Minibinder variants against a DUF5024 domain-containing protein

A methionine, flanked by valine and threonine side chains, lay on the sheet that formed the binding site of the target, a DUF5024 domain-containing protein from Paraprevotella. A 65-residue minibinder laid its helix over this methionine and paired its first strand with a strand of the sheet. All structures were computed rather than measured, as was every verdict on whether a change helped, hurt or preserved binding.

Target sequence: MKKLLFTLLFMTGFSLAGQSQNSIDRLVEKHSTTGESVFTSAIEREPASQKVIKVVKMLKSKHMNASPFIAAFENESRHANSKLTHSKDKTTLVLTTESKDNVRIYMLKYDPKSKIGIEVTIIVKPNK

Starting binder: PPLIYEVEHKQRNDDPDDSDDEIFRRRKGYASELLSFFGVPLKRANIVFSKSGNLYTLHARIVLN

Predicted starting complex, target first:
Amino acid sequence: MKKLLFTLLFMTGFSLAGQSQNSIDRLVEKHSTTGESVFTSAIEREPASQKVIKVVKMLKSKHMNASPFIAAFENESRHANSKLTHSKDKTTLVLTTESKDNVRIYMLKYDPKSKIGIEVTIIVKPNK
Amino acid sequence: PPLIYEVEHKQRNDDPDDSDDEIFRRRKGYASELLSFFGVPLKRANIVFSKSGNLYTLHARIVLN
Repeated sequence: MKKLLFTLLFMTGFSLAGQSQNSIDRLVEKHSTTGESVFTSAIEREPASQKVIKVVKMLKSKHMNASPFIAAFENESRHANSKLTHSKDKTTLVLTTESKDNVRIYMLKYDPKSKIGIEVTIIVKPNK
Repeated sequence: PPLIYEVEHKQRNDDPDDSDDEIFRRRKGYASELLSFFGVPLKRANIVFSKSGNLYTLHARIVLN
């Protein structure tokens, strides 16, 4: 009973947050079910309305090549509604995208020397 | 205002030497890390742990007043 209710509420929240599918979202989704990657997701809600306030997803792998993710961040930065920034030490890429429906923040942390191992964080803030 | 936090972590475990308790402890660590984005401690969560074959799922739910 509690497990089924939790699953239903969780899925409805992620369904709303997952409607936008850029290349970063697709890579994270592709690797979220492999069993070799650590994938965790969380939802913040208002209790009365059940409205989603924020969604956070995190994908971690010690073994994954960062290059496809770097390329996806760079490709998505070419859109006018997006802004890419780099950390000073070149270990982190941050991409912020804005649409009428939500604001999305994508963060990639990787080892710049080996380019093996990643941490990708997606933060979604629905506008309504 | 009160808020609800819900966390899900799913990961397969193919290592036959891992006990369910060891797997559960690791999964709690990942949930705690993600809850830190909200400033919310895992110790306040109602946690449900389950498995289906080698797929281990942790659900955590926190209601703050």

Each candidate carried one change to the incumbent, the best design up to that point, and was compared with it.

The Y30W variant looked like a far worse binder than the starting design in the prediction. The tyrosine, in the binder's helix, had rested against target V38. With tryptophan there, the binder could not be placed reliably, so no new contacts could be read. The larger ring may not have fitted.

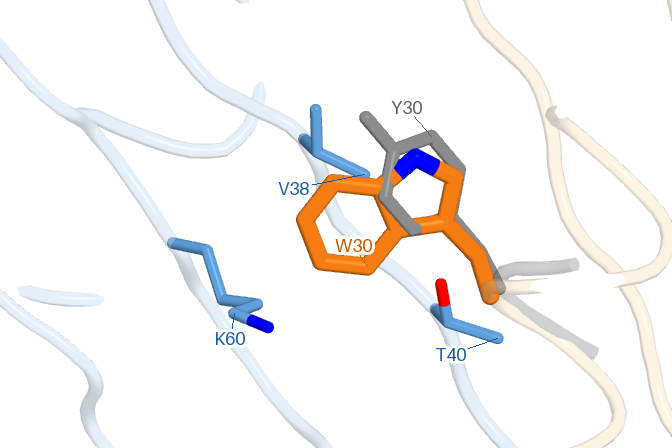
Y30W beside target V38, T40 and K60, with the old side chain gray, the new one orange and target residues blue. The close-ups each come from a single predicted structure, whose polar contacts are dashed; the text follows the consensus of the predictions, so the two can differ.

The model said F37S weakened the interface. This helix phenylalanine had covered target V56, M58, T121 and I123, whereas serine kept no stable contact. Binder K10 gained a backbone hydrogen bond to target F39, but that apparently could not make up for uncovering a largely hydrophobic patch.

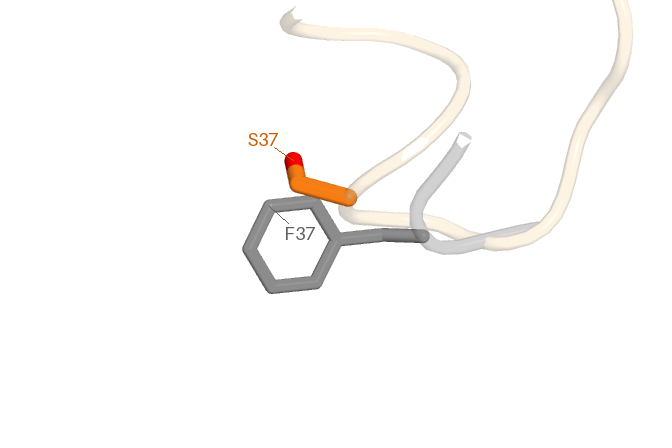
F37S, with the old binder superimposed on the new pose.

The H59I variant's predicted affinity was about maintained. On the binder's third strand, histidine and isoleucine both lay against target F6, and binder V48 picked up a contact with target K3. The F6 contact did not seem to require a ring. The starting design remained the incumbent.

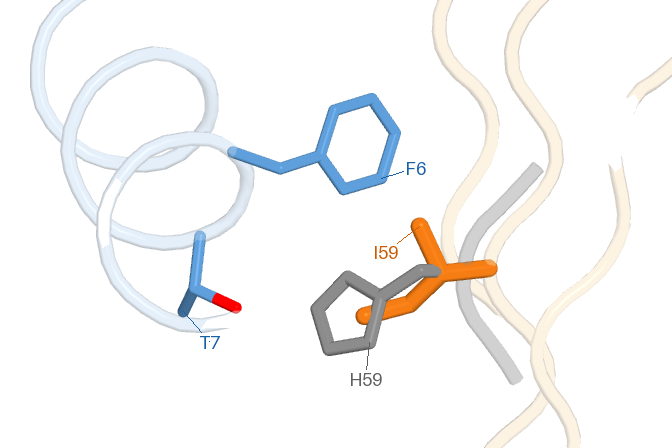
H59I with target F6 and T7.

The computed verdict on L3R was that it strengthened binding. Leucine, near the beginning of the binder's first strand, had only grazed target E44 and its surroundings. Arginine lay against E44 and formed a salt bridge with it, so a positive charge probably put an underused position to work. This candidate became the incumbent.

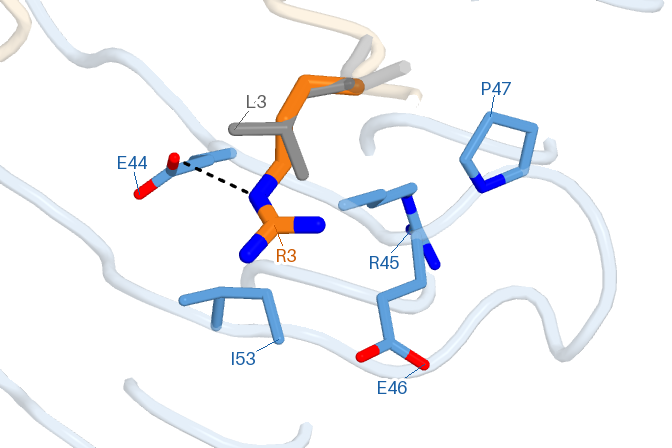
L3R with target E44, R45, E46, P47 and I53.

The expected effect of H9V on affinity was beneficial. Histidine in the first strand had touched target V38 and T40, and valine kept only T40. Binder K10 gained a backbone hydrogen bond with target F39, and the backbone of binder F37 gained one to target K54, while binder E33 lost contact with target M58. Valine favors strand geometry and may have steadied the pairing between the chains. H9V was carried forward with L3R.

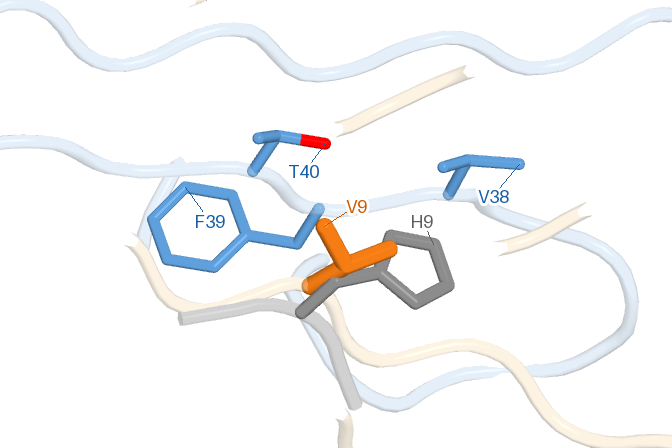
H9V with target V38, F39 and T40.

Computed scoring placed R61G about level with the incumbent. Arginine on the third strand had leaned on target F6, which glycine hardly reached. That contact seemed to contribute little, and the change was not kept.

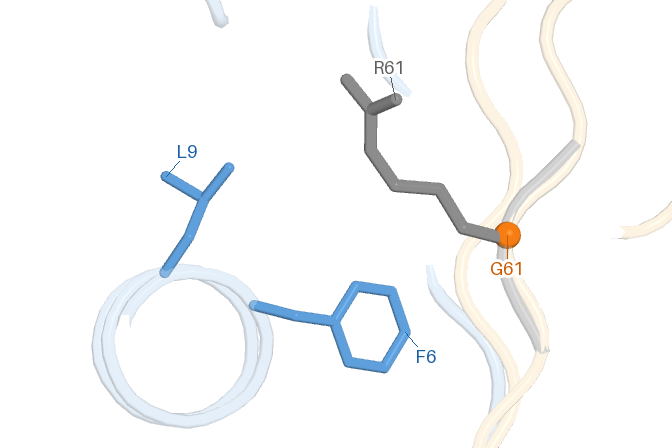
R61G with target F6 and L9.

In the model, K10L looked like neither a better nor a worse binder than the incumbent. Both residues made the same backbone hydrogen bond from the first strand to target F39, and leucine also rested against that residue. The extra hydrophobic contact brought no evident benefit, so lysine stayed.

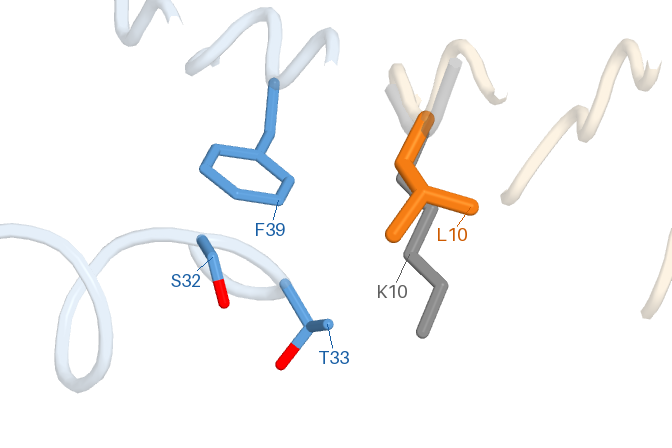
K10L with target S32, T33 and F39.

According to the model, Q11Y greatly weakened the interface. Glutamine, late in the first strand, had touched target V38 and hydrogen-bonded to the backbone of target E36. Tyrosine kept only the V38 contact, while binder Y30 and E33 gained contacts with target K60 and M58, respectively. A rigid ring may have sat poorly beside the target loop, though the contacts did not fully explain so large a drop.

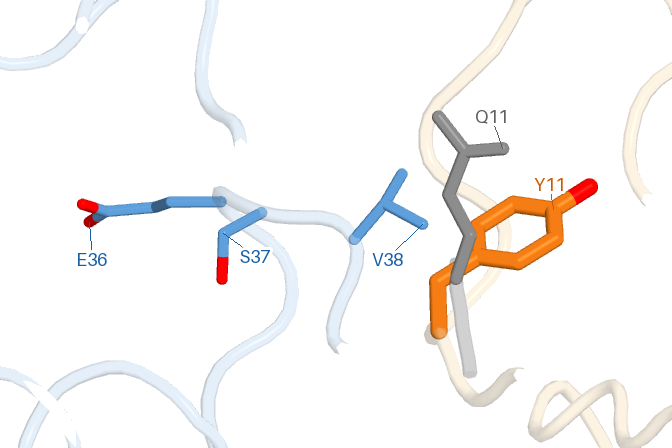
Q11Y with target E36, S37 and V38.

The R3E variant's predicted affinity decreased sharply. The salt bridge from binder R3 to target E44 gave way to two negative side chains close together. Trading attraction for repulsion was the likely cause, in keeping with the earlier gain from arginine.

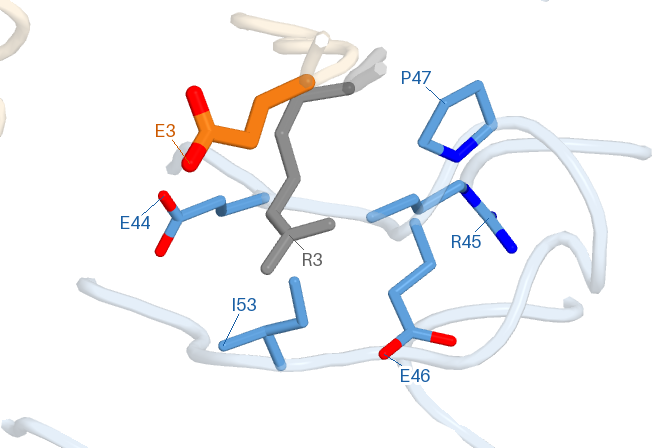
R3E with target E44, R45, E46, P47 and I53.

The prediction for K10W was that it left binding essentially unchanged. Tryptophan preserved the backbone bond to target F39 and spread over target F6, S32, T33 and F39. Binder R12 gained hydrogen bonds to the backbone of target T34 and G35, and binder E33 touched target M58, but binder E6, H59 and R61 all lost contact with target F6. The gains and losses may have cancelled, or the backbone bond may have been what mattered at this position. The incumbent stood.

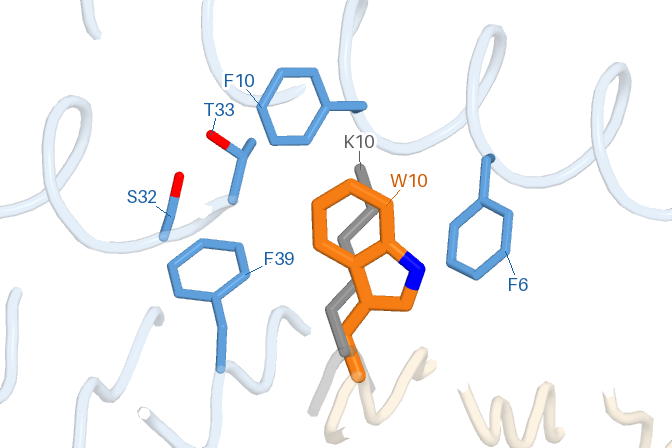
K10W with target F6, F10, S32, T33 and F39.

The modelled effect of L34K on affinity was strongly detrimental. Leucine had reached from the helix into the middle of the site, against target T40, S41, A42, V56 and M58. Lysine hydrogen-bonded to T40 and still touched A42 and V56, but gave up S41 and M58. Among the shifts elsewhere, binder E33 lost its salt bridge to target K60. The new hydrogen bond probably could not repay the cost of putting a charge on this mostly nonpolar surface.

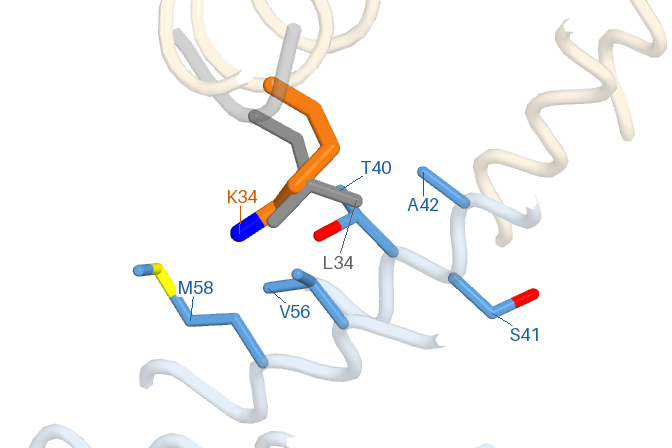
L34K with target T40, S41, A42, V56 and M58.

Scoring of the R3A model placed it below the incumbent. Alanine only brushed target E44 and could not form arginine's salt bridge, and binder E6 also lost contact with target F6. The drop was smaller than with glutamate, which fitted the idea that alanine removed an attraction without adding a repulsion.

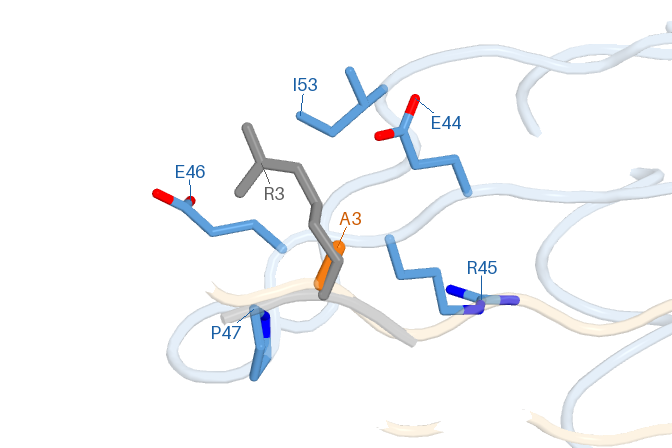
R3A with target E44, R45, E46, P47 and I53.

The Y5A variant looked, by computation, like a much worse binder than the incumbent. Tyrosine in the first strand had both lain against target E44 and hydrogen-bonded to it, while alanine scarcely reached target I43 and E44. Binder P2 also came off target P47, although binder R3 gained a contact with target I53. Tyrosine probably helped anchor this end of the strand, but the shares of its ring and hydroxyl were not separated.

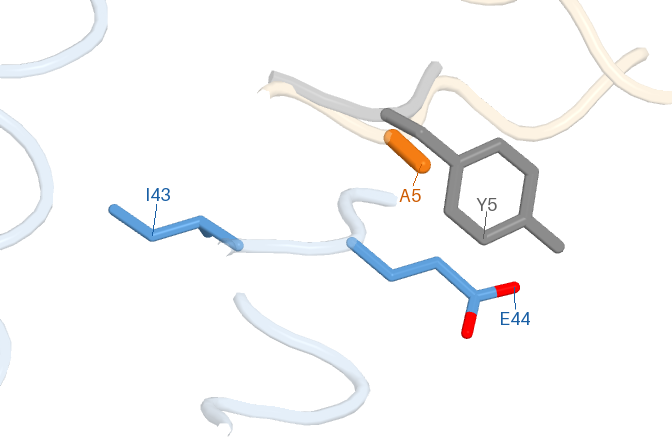
Y5A with target I43 and E44.

The model indicated that R12V weakened the interface. At the far end of the first strand, arginine had hydrogen-bonded to the backbone of target T33, whereas valine simply touched target G35. The loop's backbone seemed better served by a long hydrogen-bond donor than by a short nonpolar group.

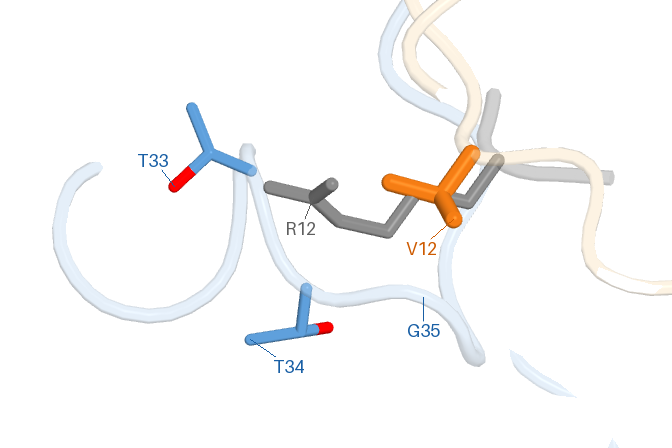
R12V with target T33, T34 and G35.

The L34I variant's computed affinity increased. Isoleucine retained leucine's contacts with target T40, S41, A42, V56 and M58 and added target K57, while the neighboring binder E33 regained contact with M58. The side chain stayed hydrophobic and the same size, so its different branching probably fitted the sheet more closely. L34I joined L3R and H9V in the incumbent.

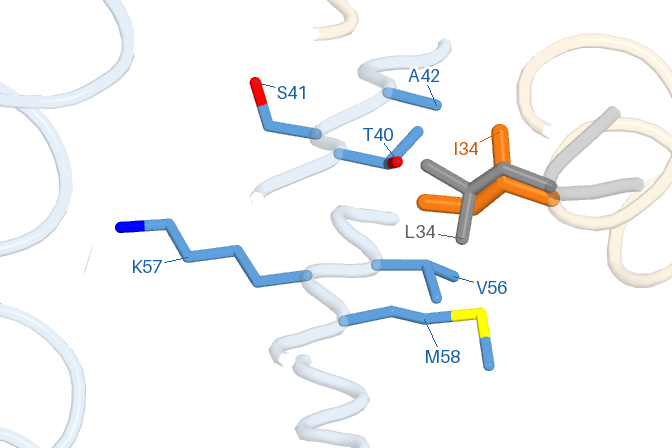
L34I with target T40, S41, A42, V56, K57 and M58.

The expectation from the model was that Q11K left binding about the same. In this incumbent, glutamine touched only target V38, and lysine reached target E36 and S37 as well. Set beside the tyrosine result, this suggested that the position accepted flexible polar side chains. The change was not adopted.

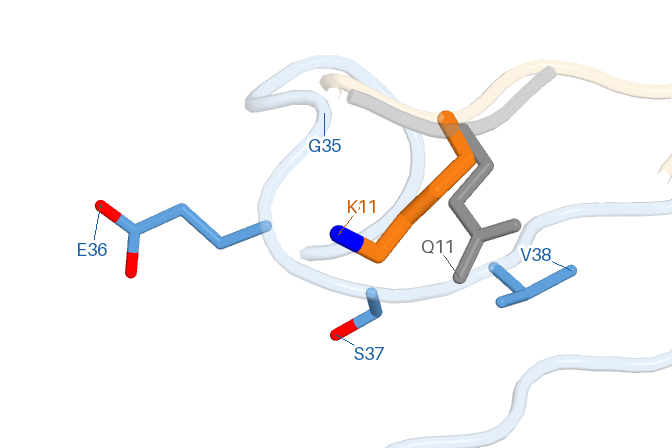
Q11K with target G35, E36, S37 and V38.

No appreciable effect on affinity was predicted for E6D. Aspartate kept the first strand's backbone hydrogen bond with target I43, and added contacts with target F6 and F10 and a salt bridge with target R45. Why these brought no gain was unclear, and glutamate was retained.

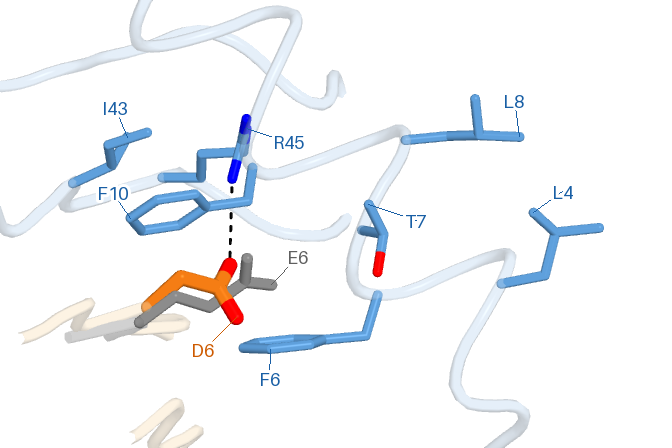
E6D with nearby target residues, including F6, F10, I43 and R45.

The best design overall carried L3R, H9V and L34I. It was predicted to bind far better than the start, and its interface was modelled with confidence.

Final binder: PPRIYEVEVKQRNDDPDDSDDEIFRRRKGYASEILSFFGVPLKRANIVFSKSGNLYTLHARIVLN

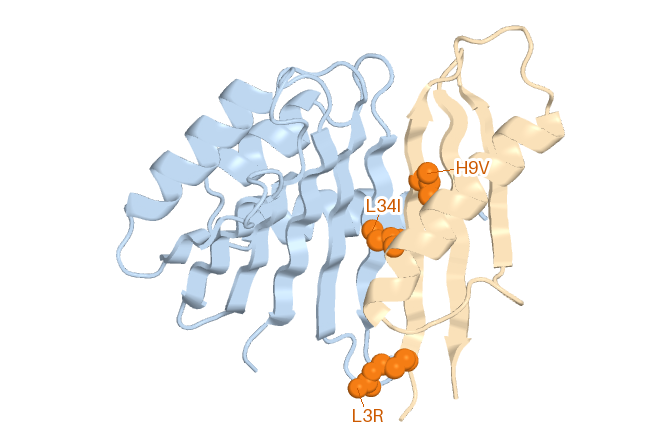
The whole final complex, with the target pale blue, the binder pale orange and the side chains that differ from the start as orange spheres.

Taken together, the predictions favored a binder whose first strand paired with the target backbone at F39, S41, I43 and R45, and whose helix covered the nonpolar surface around target V56 and M58. On the helix, they favored a hydrophobic residue at position 34, isoleucine ahead of leucine, along with phenylalanine at 37 and tyrosine at 30. Binder F38 also lay on the sheet but was never varied. On the strand, they favored arginine at 3 and tyrosine at 5, both engaging target E44, followed by valine at 9, a flexible polar residue at 11, and arginine at 12 to reach the backbone of the target loop.

The predictions disfavored a negative charge beside target E44, lysine at binder position 34, small replacements at 3, 5 or 37, valine at 12, and the bulkier choices of tyrosine at 11 and tryptophan at 30. Binder positions 6, 10, 59 and 61 tolerated the changes tried, and extra contacts at 6 and 10 did not by themselves raise predicted affinity.